Researcher: The target is a lipid-binding hydrolase from Chitinophaga.

Target sequence: MKKLAVLLFAVTAFTVACKKDDKNDTNPAAIGGSYTIEGKTYAADYAYWTGRDGLVITNKPQAPEYIENSVQISVDSLYFSDTFTYMGRSNINYDKKKNFFGSYVRYTASGVYGEGTEITNLSAGTLNVNRNNEIYTIKFNITVAGRPIQGTYVGRVEGKKYE

Starting minibinder: MELVYEKELKSGKLKVVAEAYIVENTEDLVSARPKVKIFKDGKLVMIVSYPNDHYDNLEEAIKDIKKRANKKAKKVLEELLKQ

Backbone model:
Amino acid sequence: MKKLAVLLFAVTAFTVACKKDDKNDTNPAAIGGSYTIEGKTYAADYAYWTGRDGLVITNKPQAPEYIENSVQISVDSLYFSDTFTYMGRSNINYDKKKNFFGSYVRYTASGVYGEGTEITNLSAGTLNVNRNNEIYTIKFNITVAGRPIQGTYVGRVEGKKYE
Amino acid sequence: MELVYEKELKSGKLKVVAEAYIVENTEDLVSARPKVKIFKDGKLVMIVSYPNDHYDNLEEAIKDIKKRANKKAKKVLEELLKQ
Repeated sequence: MKKLAVLLFAVTAFTVACKKDDKNDTNPAAIGGSYTIEGKTYAADYAYWTGRDGLVITNKPQAPEYIENSVQISVDSLYFSDTFTYMGRSNINYDKKKNFFGSYVRYTASGVYGEGTEITNLSAGTLNVNRNNEIYTIKFNITVAGRPIQGTYVGRVEGKKYE
Repeated sequence: MELVYEKELKSGKLKVVAEAYIVENTEDLVSARPKVKIFKDGKLVMIVSYPNDHYDNLEEAIKDIKKRANKKAKKVLEELLKQ
């Protein structure tokens, strides 16, 4: 059975996703991520938790508070559940253990640094989180400004106090 | 998205502009973030964007995001001057 030899993860992975936990299942997940909006796919190989600002998946390895090409998902904690669905906080059924409440997406249509397109107004979506030995597998399918966005990230999620 | 604050910091040929934006203002959330623009010799060379912060109301968002924008711009300028 086998095999999913996913190589070429290497550029960044060995600096953060050092692996020590080994078993008979030999399918190491490829480190990295991306998201697709309007038929175009954007690389997003870094992720960090910004405290109460939630999850950011982005293409820049700069300081955790910088974003360029990114998806931000406002969720209280990645540890509350394996699956979250969108719900606005004004809804009486909102539950931080089951829901996320916001998103902000930036993508560069022109390729010019610092001049990308920014969209808001999350209206629907799911966020799935799996964690194995500090490696997260994160999948999302969201609608922001009426536009479907799908993405994945595999790797560490860096933590930092908000300041 | 609405710009609610702007301030310039200068040192020699460098100019760093702090900007603060209200990103969303709805029943479910108020969000805001800074941007920092970097000019060298009068030419824009970089825009740095930051994650959104969330607030309970607009007035607190404006007050806090002005402070956050100034702090980010000052840090950026300090880092540029150390190069």

Modeller: Every structure and binding outcome here comes from computation rather than experiment.

Researcher: In what direction, if any, would Asn52Val in the binder move binding?

Modeller: Sharply upward, by prediction. Either residue in this loop lies against target Tyr104 and hydrogen-bonds through its backbone to target Gln72. The pose shifts, though, bringing binder Glu24 onto Tyr104 and binder Val23 onto target Thr120, at the cost of a few other contacts. A compact nonpolar side chain may suit the tyrosine ring better than an amide. This variant becomes the baseline.

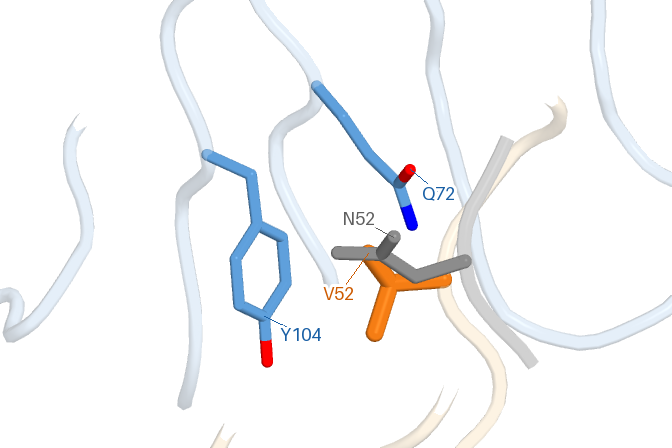
Asn52Val beside target Gln72 and Tyr104, with the old side chain gray, the new one orange and target residues blue. In every panel, a dashed line is a polar contact in that particular model; the text follows the consensus of the predictions, so the two can differ.

Researcher: Is the Val48Asn variant likely to gain or lose affinity?

Modeller: It is predicted to gain. Valine in strand 4 only grazes target Tyr66, while asparagine rests against it, perhaps because it reaches farther. The change carries forward.

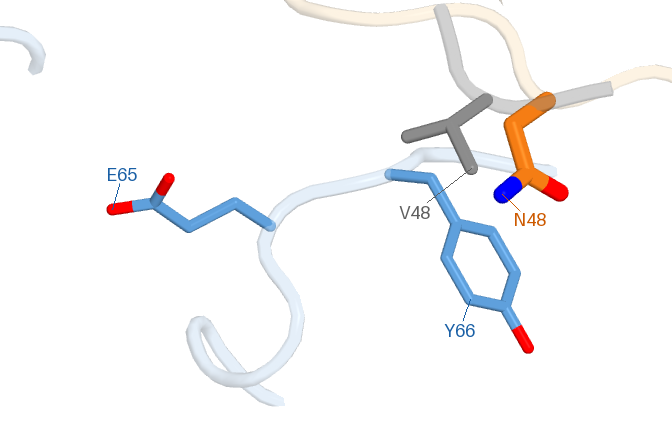
Val48Asn with target Glu65 and Tyr66.

Researcher: Does Asp53Phe strengthen binding?

Modeller: Yes, modelled binding strengthens. This strand 5 position switches contact from target Arg52 to the target's own Asp53, and binder His54 gains hydrogen bonds to that aspartate. The two aspartates lie close in the starting design, so removing one negative charge plausibly eases the approach. Phe53 joins the baseline.

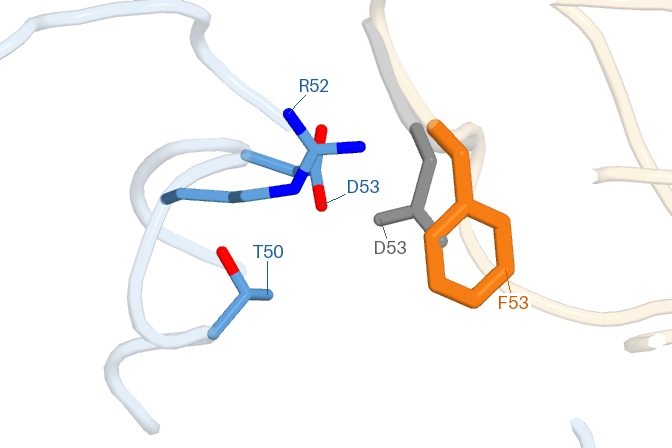
Asp53Phe with target Thr50, Arg52 and Asp53.

Researcher: Is Asp28Leu something I'd regret ordering?

Modeller: Probably, as predicted binding gets worse. The binder's loop aspartate sits against target Gly88 and hydrogen-bonds with target Arg89 and Ser90, including their backbones. Leucine touches Ser90 but makes none of those bonds, which likely explains the loss. Asp28 stays.

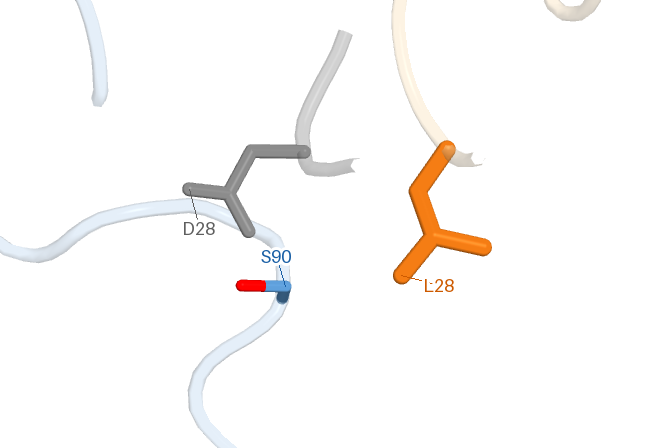
Asp28Leu near target Ser90, with the old binder laid onto the new pose.

Researcher: Which way, if any, would Tyr50His move binding?

Modeller: Downward, in the prediction. This loop tyrosine leans on target Glu65 and Tyr66, whereas histidine finds no lasting contact. The backbone hydrogen bond between binder Ser49 and target Ile67 also disappears, suggesting that the larger ring helps seat this stretch. The baseline keeps Tyr50.

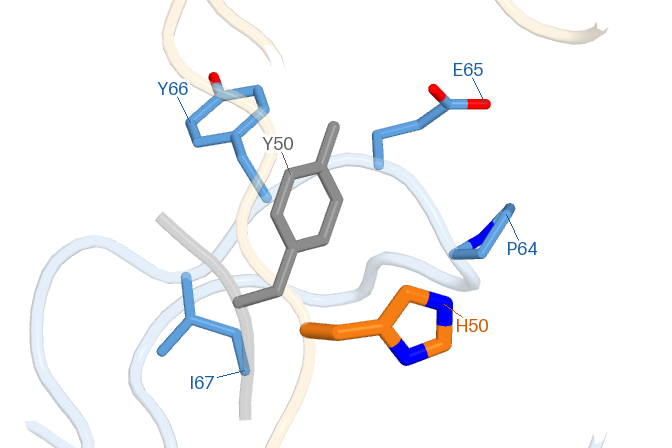
Tyr50His with target Pro64, Glu65, Tyr66 and Ile67.

Researcher: Assess whether Ser31Ile is likely to gain or lose affinity.

Modeller: It is expected to lose affinity. Serine in strand 3 touches and hydrogen-bonds to target Tyr104. Isoleucine merely brushes target Ser103, and binder Glu24 also loses hold of Tyr104. A small hydroxyl-bearing residue seems to fit better here, and Ser31 remains.

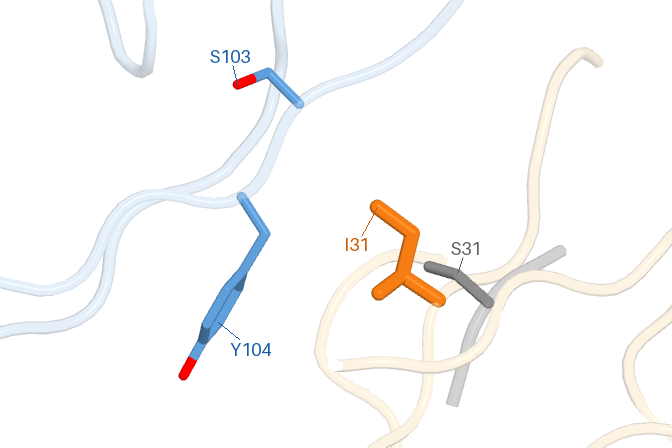
Ser31Ile with target Ser103 and Tyr104.

Researcher: Does Tyr55Pro make binding stronger?

Modeller: No, computed binding weakens, so the change is dropped. Tyrosine in strand 5 has only a glancing contact with target Arg89, and proline has nothing steady. That seems too little to explain the result. Proline lacks a backbone NH and may distort the strand, which could account for binder Glu24 losing its hydrogen bonds to target Tyr104 and Thr120.

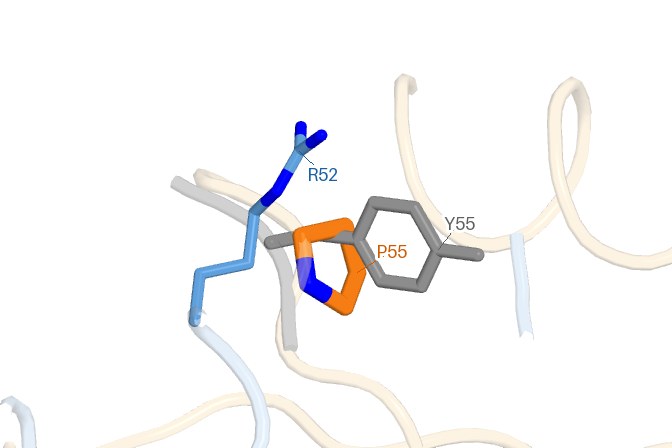
Tyr55Pro with target Arg52.

Researcher: Would I regret ordering Asn48Leu, binding-wise?

Modeller: Not really, since predicted binding is about the same. Leucine meets target Tyr66 as asparagine does, although binder Met46 loses touch with that ring. Both extend farther than the original valine, so reach may matter more than polarity here. The baseline retains Asn48.

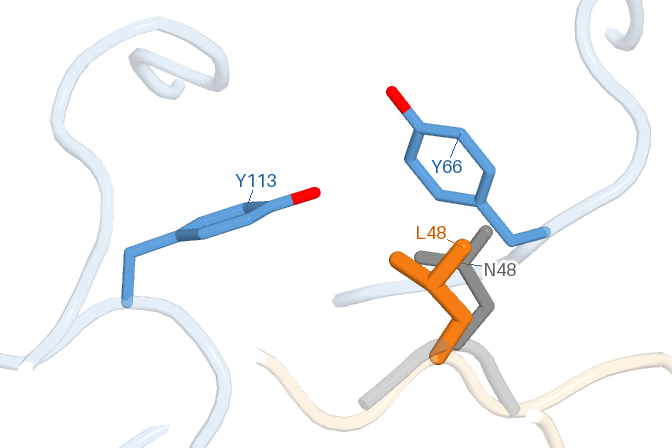
Asn48Leu with target Tyr66 and Tyr113.

Researcher: In what direction, if any, would Val52Leu move binding?

Modeller: Steeply downward, as modelled. Leucine keeps the loop's contacts with target Gln72 and Tyr104, but binder Glu24 leaves Tyr104 and binder Val23 leaves target Thr120. Those are the contacts that arrive with valine, so the longer side chain may disturb how the binder settles. Val52 stays.

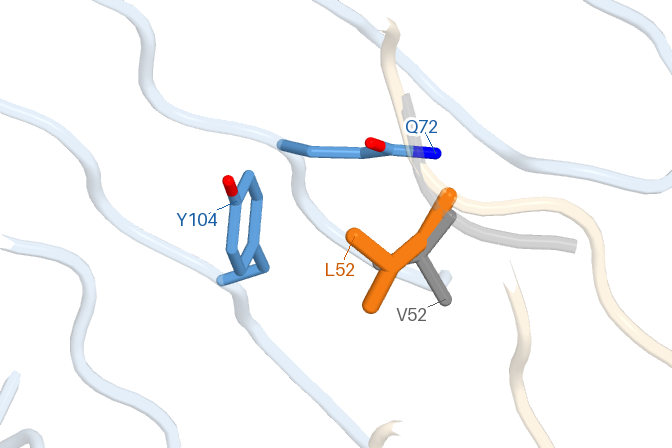
Val52Leu with target Gln72 and Tyr104.

Researcher: Should Val52Phe gain or lose affinity?

Modeller: A large loss is predicted. Phenylalanine preserves the local contacts and adds packing against target Gln72, yet binder Glu24 no longer rests on target Tyr104 or hydrogen-bonds to target Thr120. The ring appears to cost more elsewhere than it adds locally, and the baseline stands.

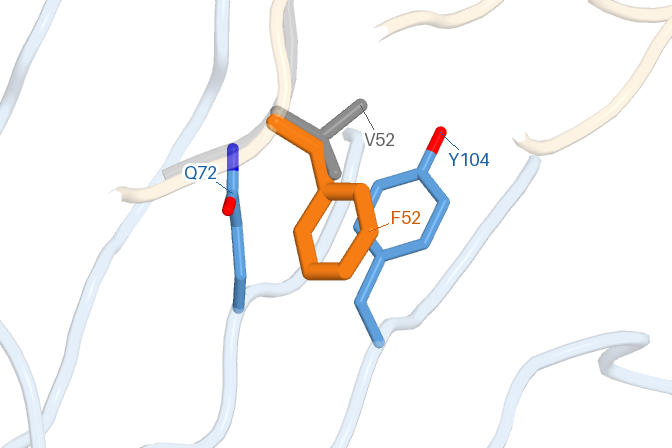
Val52Phe with target Gln72 and Tyr104.

Researcher: Does Tyr50Lys strengthen binding?

Modeller: No, it is predicted to weaken it. Although target Glu65 offers an opposite charge, lysine forms no stable contact, and the tyrosine's packing against target Glu65 and Tyr66 is gone. Together with histidine, this suggests the site favors tyrosine's broad ring over a charge partner. Tyr50 is kept.

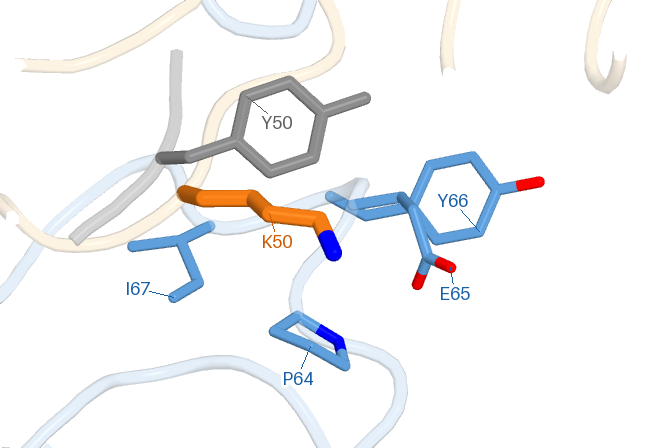
Tyr50Lys with target Pro64, Glu65, Tyr66 and Ile67.

Researcher: Is Phe53Tyr an order I'd regret?

Modeller: Not really, as modelled binding is essentially unchanged. Both rings lie against target Asp53, and tyrosine also reaches target Tyr162 without evident benefit. Either uncharged aromatic seems acceptable at this strand position. Phe53 remains in the baseline.

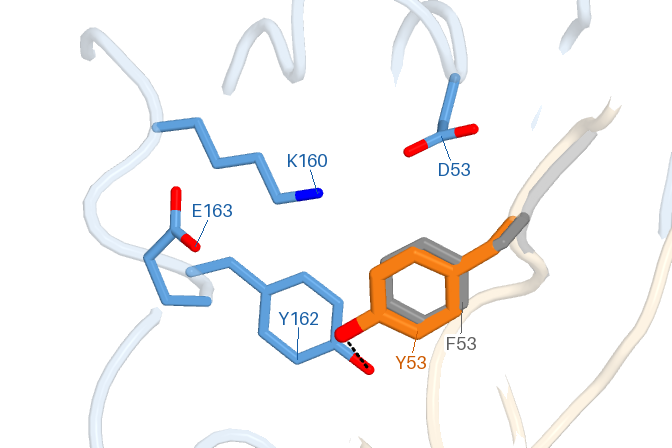
Phe53Tyr with target Asp53, Lys160, Tyr162 and Glu163.

Researcher: Where, if anywhere, would Lys71Gln move binding?

Modeller: Predicted binding stays about where it is. In the baseline, this helix lysine only skims target Glu163, so there is probably little to lose when glutamine gives up that contact. The change is not adopted.

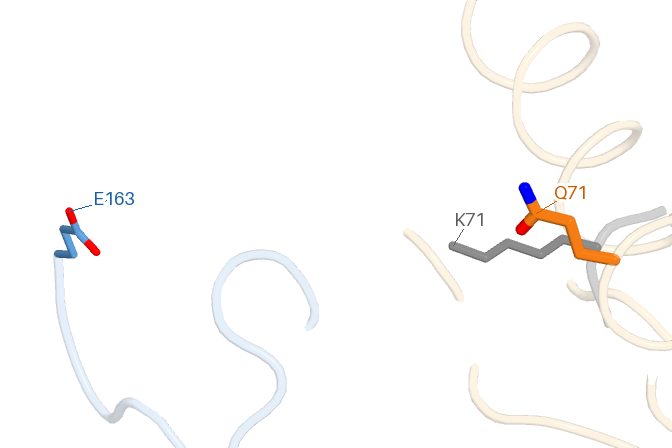
Lys71Gln with target Glu163.

Researcher: Is the Val52Tyr variant likely to gain or lose affinity?

Modeller: It is expected to lose, though less severely than with leucine or phenylalanine. Tyrosine keeps the loop's contacts and adds packing against target Gln72, while binder Glu24 loses contacts with target Tyr104 and Thr120. Size alone cannot rank these replacements, and the contacts don't explain the milder penalty. Val52 stays.

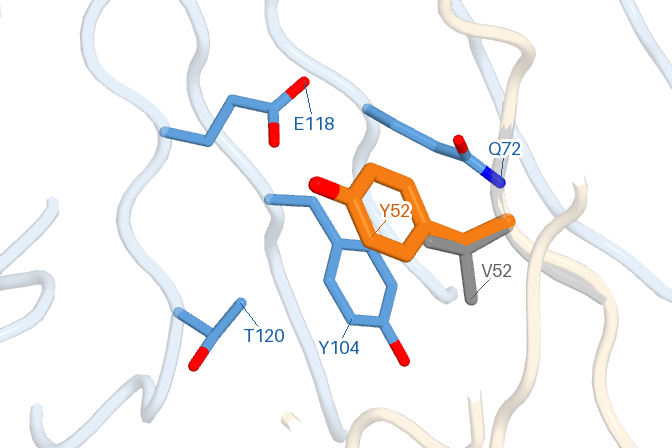
Val52Tyr with target Gln72, Tyr104, Glu118 and Thr120.

Researcher: Does Asp28Gln strengthen binding to the target?

Modeller: No, computed binding gets weaker. Glutamine only grazes target Tyr86, Gly88, Arg89 and Ser90, the aspartate's hydrogen bonds vanish, and the pose shifts. Since polar glutamine and nonpolar leucine both fall short, this target loop probably favors aspartate's short reach, its charge, or both. Asp28 is retained.

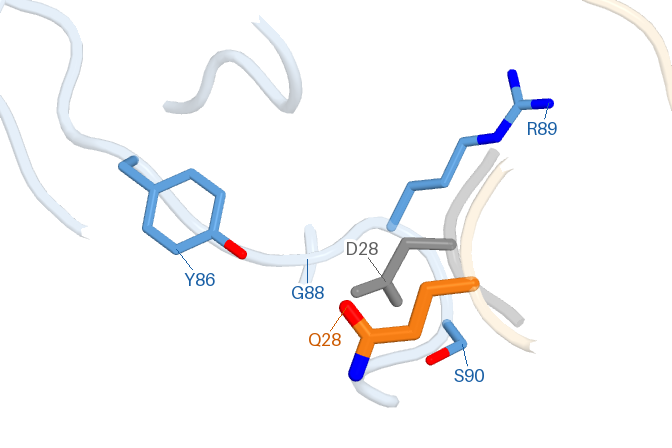
Asp28Gln with target Tyr86, Gly88, Arg89 and Ser90.

Researcher: Would I regret ordering Lys75Arg?

Modeller: Not really, because binding is expected to hold. Neither side chain at this helix position engages the target consistently, and the positive charge is preserved. The baseline is unchanged.

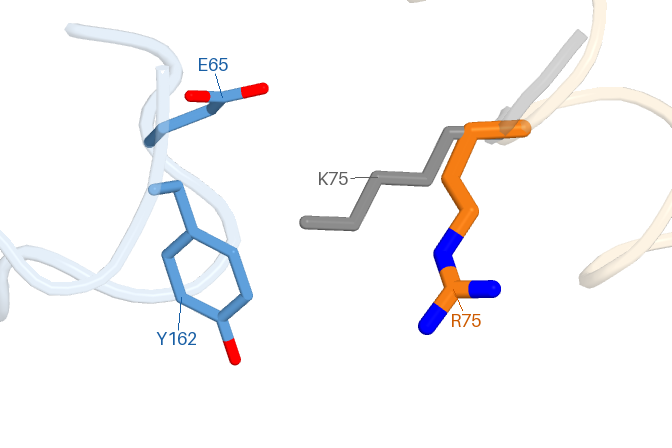
Lys75Arg with target Glu65 and Tyr162.

Researcher: Which design comes out best overall?

Modeller: Val48Asn+Asn52Val+Asp53Phe, which is predicted to bind far better than the start and has a confidently modelled interface.

Its sequence: MELVYEKELKSGKLKVVAEAYIVENTEDLVSARPKVKIFKDGKLVMINSYPVFHYDNLEEAIKDIKKRANKKAKKVLEELLKQ

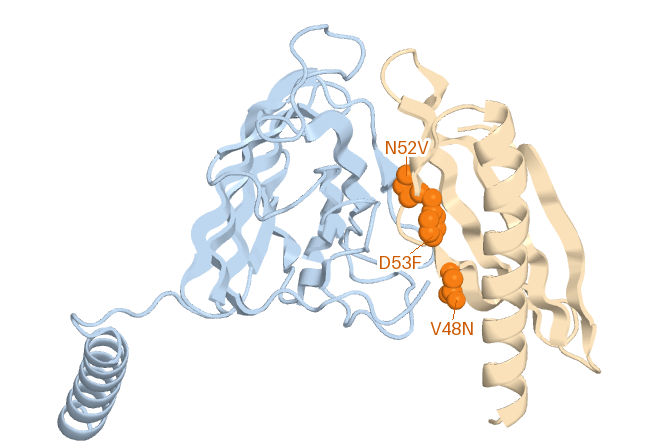
The whole final complex, with the target pale blue, the binder pale orange and the side chains from Val48Asn+Asn52Val+Asp53Phe as orange spheres.

Researcher: What does this target want from a binder?

Modeller: The predictions favor a precise fit around target Tyr104, with compact valine at binder position 52, small polar serine at 31, and binder Glu24 within hydrogen-bonding reach. Along the target's Glu65 to Ile67 loop, they favor tyrosine at binder position 50, asparagine or leucine at 48, and an intact backbone bond from binder Ser49. Binder position 28 does best with aspartate bonding to target Arg89 and Ser90, and binder position 53 with an uncharged aromatic against target Asp53.

On the binder, they disfavor asparagine, leucine, phenylalanine or tyrosine at 52, aspartate at 53, valine at 48 and proline at 55, along with changes that sacrifice the hydrogen bonds at 28 and 31 or the ring packing at 50. The mild changes at helix positions 71 and 75 make little predicted difference.